# Editing a minibinder against a Pseudomonas antitoxin domain

The surface this binder covers is part helix and part loop. The helices present aromatic and small nonpolar side chains, with acidic residues nearby. Alongside them lie a loop carrying an arginine and the largely hydrophobic end of the chain. The target is a Pseudomonas protein containing an antitoxin Xre/MbcA/ParS toxin-binding domain, and the 63-residue minibinder meets it mainly with β-strands.

Target sequence: MLHDLVHEGLPFEYLDRIASLLQAQRVVITKAICIAPSTLARRAIAGRFNAVESDRLVALVAVFEEALSLFENDVAAATEWMSSPVRGLGSKCPLDMLGTRVETKAVFDFIGQLERGVLV

Starting binder: MKYEIDDFEVTEYTKGYYEVEDENGNQMIASLKDGIIRVKYSENVEGKIEEFLEALKKAIELQ

Folding the sequences together gives this model.
Amino acid sequence: MLHDLVHEGLPFEYLDRIASLLQAQRVVITKAICIAPSTLARRAIAGRFNAVESDRLVALVAVFEEALSLFENDVAAATEWMSSPVRGLGSKCPLDMLGTRVETKAVFDFIGQLERGVLV
Amino acid sequence: MKYEIDDFEVTEYTKGYYEVEDENGNQMIASLKDGIIRVKYSENVEGKIEEFLEALKKAIELQ
């Protein structure tokens, strides 16, 4: 179960899997989950992230899946959007809004407003 | 790439995938595939969607 895995800590290998999913460098992911380089090194040795870091990784993937739906499953467009300032989010990048649950909720709510599709 | 069209900002994230933002942070997401424009927008854009579409078309002409 995913919630059990987050509680136990995601395996460290998920970092590179998630980076590959976004077609982004590892540093994009580690910056997004607010993990310091020294802490990342310790997680690599331990083989897993802690619960908070794991929750942020899950949130990152969830935001990415929502962004994919906005861009018709174009990975590059979704990743570029997540890395770009968005006026409706106070000119913050979505990838910079995963450090707190309040900010992460704001990103989900913002994307939810855009689910009104119209063919033209 | 970003284009400023009147009070709108048009961003192309990858070829054929765009966002149009007005000065108040209202937005339209658009795709252009096979001559078809598909859009997603919030309710507060609905009444002025034609202005957002015109800004998008002008930005595409500048490419």

All structures and outcomes here come from computational predictions judged at the interface, not from measurements. Each variant is compared with the current lead, the best design up to that point.

## T14I and I37F

Together, T14I and I37F are predicted to impair binding. In the starting binder, T14 on strand 2 rests against the target's helical A76 and A77, while I37 on strand 5 only grazes target L119 and V120. Both replacements are bulkier and may crowd these spots, but the variant cannot be placed reliably, so the cause is uncertain.

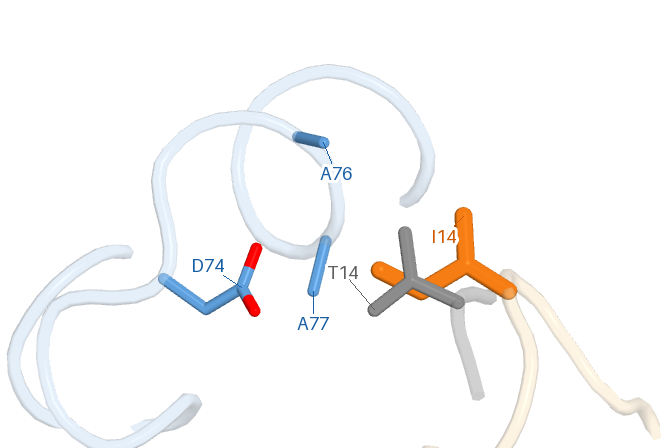
T14I beside target D74, A76 and A77, with the old side chain gray, the new one orange and target residues blue. Each close-up shows one of several predicted models, with close polar atoms joined by dashes; the text goes by what most predictions agree on, which may be fewer bonds.

## T14S

T14S alone gives a predicted gain. Serine keeps threonine's contacts with target A76 and A77 and adds a hydrogen bond to target D74. Shedding the methyl group probably frees the hydroxyl to turn toward the carboxylate. This variant becomes the current lead.

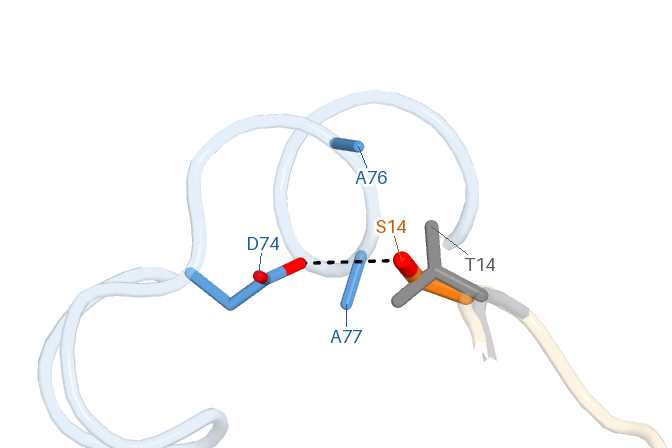
T14S with target D74, A76 and A77.

## D7E and K33I

The pair D7E and K33I is predicted to improve binding, and both edits are carried forward. Binder position 7, in a loop, only brushes target R87 before and after, and position 33 on strand 4 stays similarly marginal to target E72. These contacts do not explain the gain.

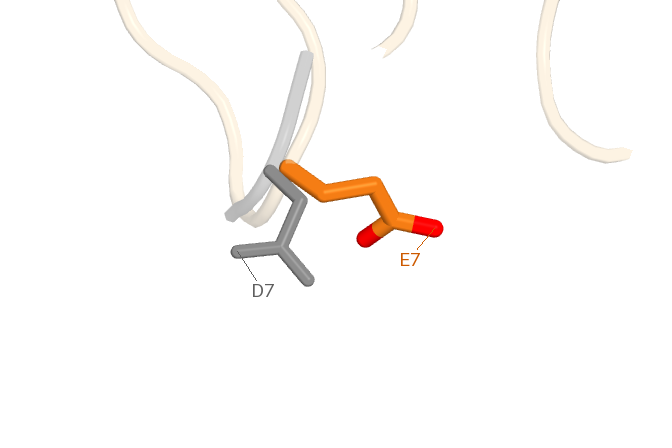
D7E, with no target residue near enough to draw.

## E9V and Y41D

Combining E9V with Y41D brings a large predicted loss and no dependable model of the complex. In the current lead, E9 on strand 2 lies against target R87 and forms a salt bridge that valine cannot make. Y41 on strand 5 hydrogen-bonds to target E115, backbone to backbone. Aspartate could keep that bond but would bring negative charge near a glutamate. Either edit could be responsible.

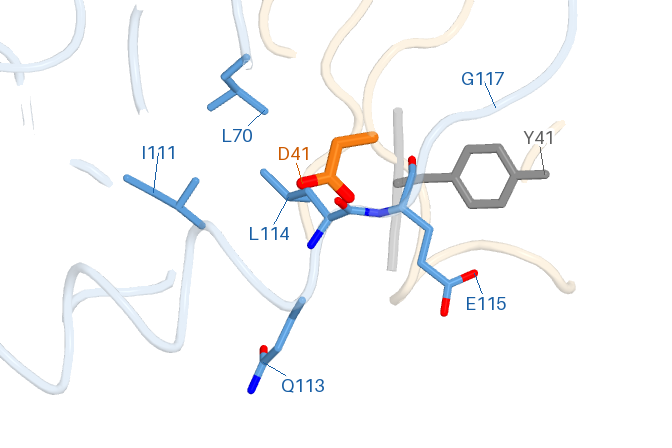
Y41D laid onto the earlier design's pose, near target L70, Q113, L114, E115 and G117.

## Y13L and S14A

Y13L with S14A is predicted to impair binding severely, leaving the binder's placement uncertain. Its Y13, on strand 2, normally spreads across target F71, A77, E80 and W81, a patch that leucine would probably cover less well. Alanine at 14 also removes the hydroxyl that bonds to target D74, so neither edit can take the blame alone.

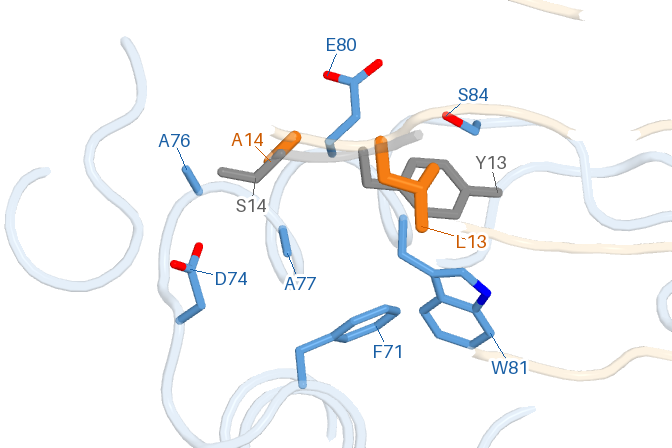
Y13L and S14A facing target F71, D74, A76, A77, E80, W81 and S84.

## G25D

G25D produces a large predicted loss. The binder's glycine, on strand 4, sits at the fringe of target R87 and G88, and the aspartate presses against R87. An acid beside an arginine looks attractive, so the contacts alone do not account for the result. Glycine may allow a backbone shape or close approach that aspartate does not.

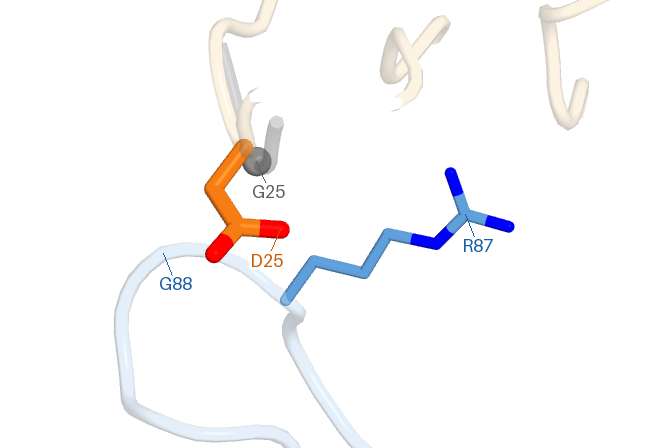
G25D next to target R87 and G88.

## S42T

For S42T, the prediction is a steep loss. S42 lies in a binder loop and touches Q113 on a target helix. Threonine keeps the hydroxyl but adds a methyl group, which could crowd this contact or restrict the loop. With no trustworthy pose for the variant, that remains a guess.

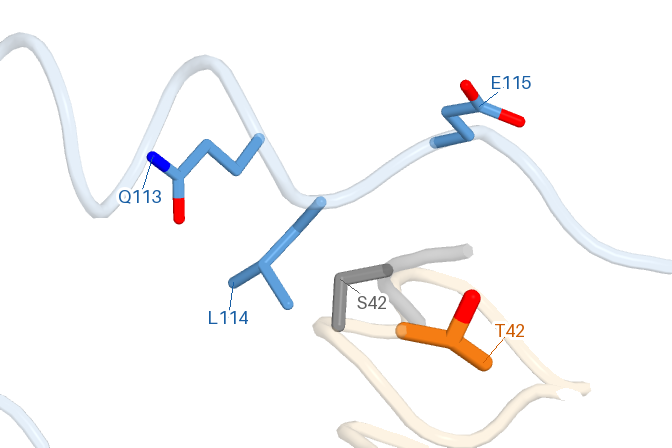
S42T laid onto the earlier design's pose, beside target Q113, L114 and E115.

## E4A and E21K

E4A plus E21K is predicted to weaken binding sharply, and no convincing complex emerges. The binder's E4, on strand 1, is peripheral to target R87. E21 on strand 3 is more involved, lying against R87 and hydrogen-bonding to its backbone. Lysine cannot accept that bond and puts positive charge beside the arginine, a plausible cause, though the pair does not isolate it.

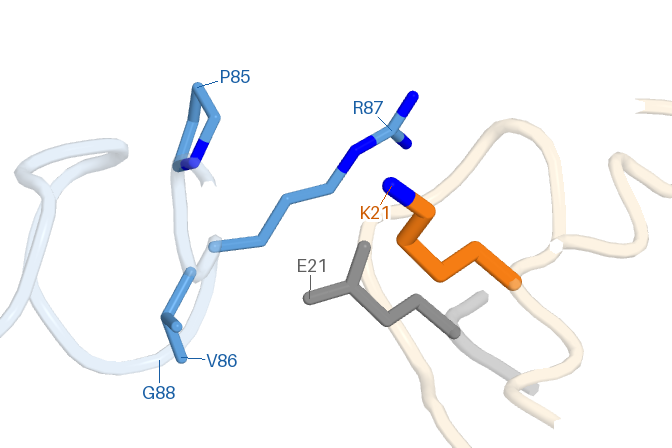
E21K at the target loop of P85, V86, R87 and G88.

## E21L

By itself, E21L also gives a large predicted loss, again without a reliable pose. Leucine could offer target R87 a nonpolar surface, but has no oxygen to accept a hydrogen bond from its backbone. Glutamate's polar tip therefore seems to matter, even when no positive charge takes its place.

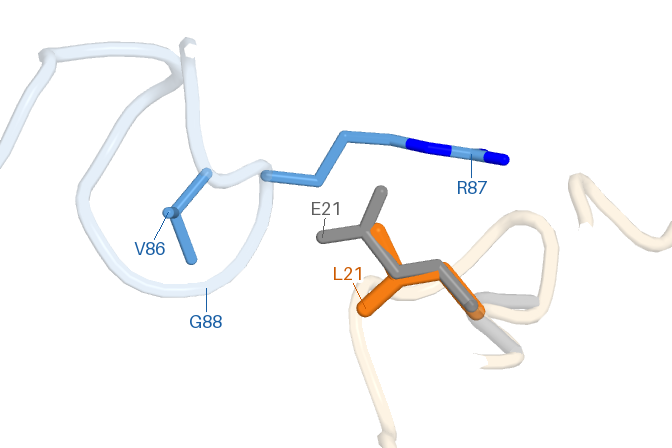
E21L alongside target V86, R87 and G88.

## E23K and I29Q

Pairing E23K with I29Q is predicted to impair binding heavily, and the binding arrangement becomes doubtful. E23, in a binder loop, only skims target R87, though a lysine there might repel it. I29 on strand 4 nestles against target L70 and F71, hydrophobic partners less suited to glutamine's amide. Their contributions cannot be separated.

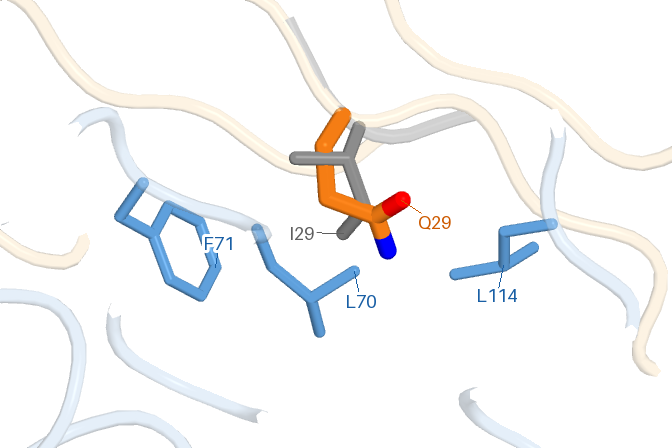
I29Q facing target L70, F71 and L114.

## E21V

A large predicted loss follows E21V, which yields no credible pose. Valine generally suits a β-strand, but it is short and, like leucine, cannot reproduce glutamate's hydrogen bond to the backbone of target R87. That missing bond is again a likely cause.

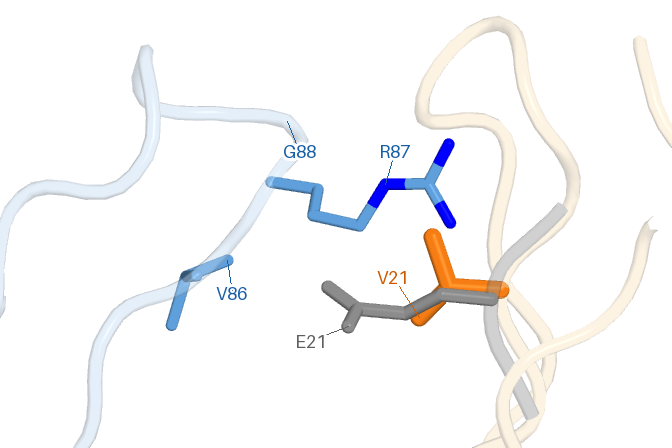
E21V near target V86, R87 and G88.

## Y17K and Q27T

Y17K and Q27T together deliver a large predicted gain. On binder strand 3, Y17 lies against target F71, E72, D74 and A77. Lysine gives up E72 but keeps the others and forms a salt bridge with D74. Its hydrocarbon stem and charged tip appear well matched to a nonpolar patch with an acidic rim.

On strand 4, the shorter T27 keeps glutamine's contact with target F110 but loses L114. Elsewhere, binder Y13 now reaches target S84, S14 leaves target A76, and S31 loses its hydrogen bond to target E72. The salt bridge is an appealing explanation, but the credit belongs to the pair, and both edits enter the current lead.

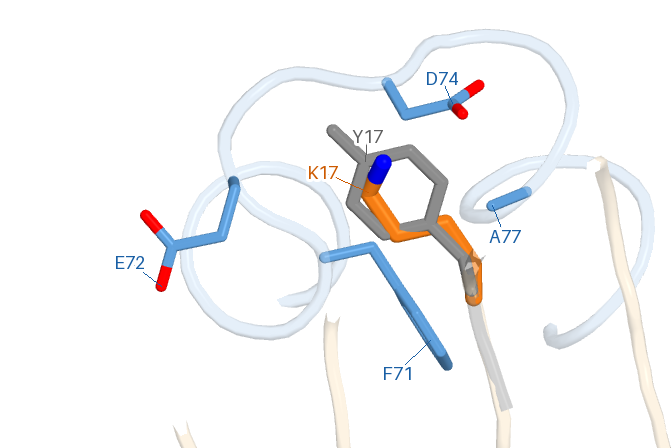
Y17K among target F71, E72, D74 and A77.

## E21V and Y41F

On this new lead, E21V with Y41F is predicted to impair binding. Binder V21 still touches target R87 but lacks the hydrogen bond to its backbone. F41 shifts its backbone bond from target E115 to R116 and settles against R116 and V118.

Binder E43 gains a salt bridge with target R116, and T27 reaches target L114, while K40 loses contact with target E115 and R116, and Y13 with target S84. The earlier E21V result makes valine the likelier culprit.

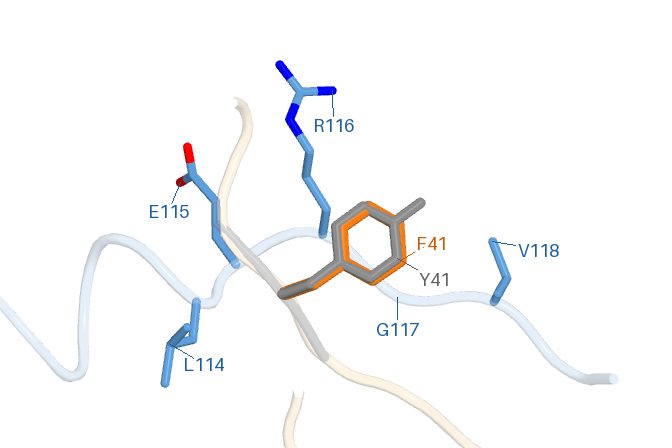
Y41F with target L114, E115, R116, G117 and V118.

## K15E and S31V

K15E and S31V leave predicted binding essentially unchanged. K15, in a binder loop, is marginal to target D74, and glutamate makes no consistent target contact. On strand 4, valine turns S31's glancing approach to target F71 and E72 into real packing, and binder R38 gains a salt bridge with E72. These additions bring no net benefit, so neither edit is kept.

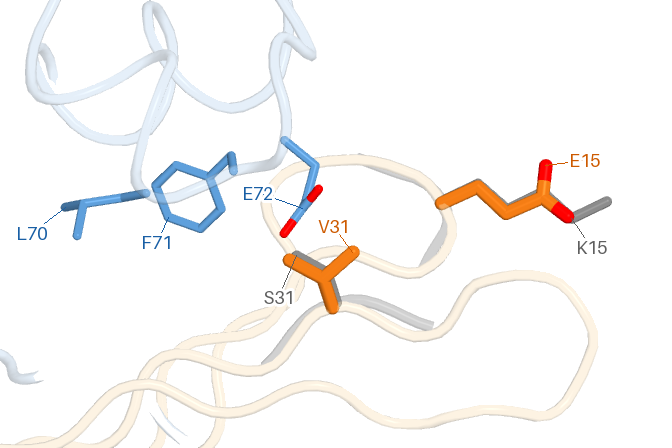
S31V and K15E, with target L70, F71 and E72.

## G25D with K17 and T27 in place

G25D on the current lead is predicted to impair binding strongly. Where glycine only skirts target R87, G88 and F110, aspartate lies against R87 and now forms a salt bridge with it. Binder T27 and K40 gain contact with target L114, and Y41 with target R116. However, binder E9 no longer packs against R87, Y13 loses target S84, and K40 loses target E115. As before, fitting a side chain here may cost more than it returns.

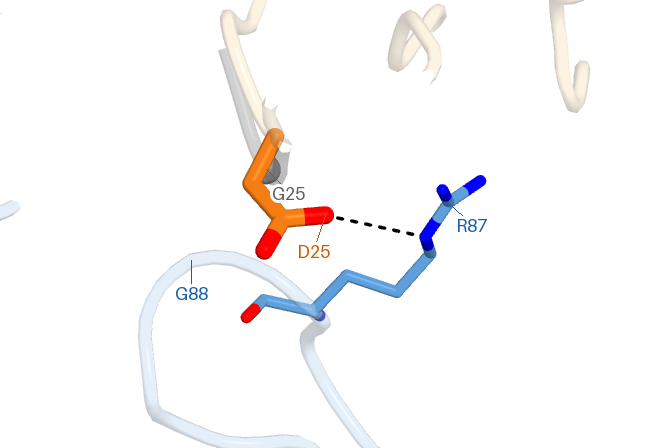
G25D beside target R87 and G88.

## Y41F

Y41F alone makes no appreciable difference to predicted binding. The backbone bond again moves from target E115 to R116, with the ring against R116 and V118. Binder K40 loses its packing on E115 and R116, while T27 gains target L114, S42 gains target Q113, and R38 forms a salt bridge with target E72.

The edit is not kept, but it suggests that the tyrosine hydroxyl is dispensable and that E21V drove the loss when the two were combined.

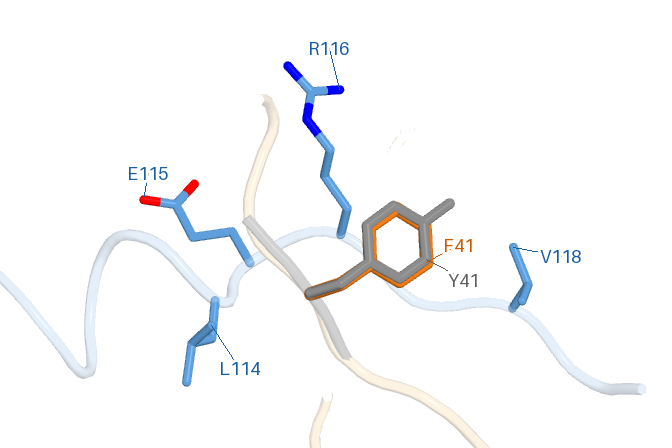
Y41F near target L114, E115, R116 and V118.

## The final design

The best design overall is the Y17K and Q27T variant, which also carries T14S, D7E and K33I. Its modelled interface is confident, and it shows a large predicted gain over the start.

Final binder: MKYEIDEFEVTEYSKGKYEVEDENGNTMIASLIDGIIRVKYSENVEGKIEEFLEALKKAIELQ

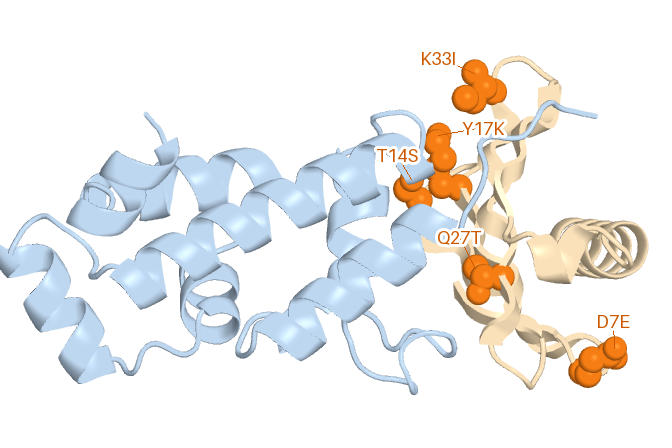
The final complex, with the target pale blue, the binder pale orange and side chains that differ from the start as orange spheres.

## What this target wants from a binder

Around target F71, A77 and W81, the predictions favor a broad aromatic at binder position 13 and a hydrophobic side chain at 29, with E19 hydrogen-bonding to W81. Target D74 is served by a small hydroxyl at 14 and a lysine at 17, the latter tested only together with T27, which rests on target F110.

At target R87, the models favor glutamate at binder position 21, supported by E9's salt bridge and D22's backbone hydrogen bond. Along the target's tail, binder I37, V39 and Y41 make backbone bonds with V120, G117 and E115, and either tyrosine or phenylalanine is tolerated at 41.

The predictions argue against nonpolar replacements at binder position 21, threonine for serine at 42, and aspartate for glycine at 25, even when it makes a salt bridge. With less certainty, since these edits came in pairs, they also discourage lysines near target R87, glutamine at binder position 29 and aspartate at 41.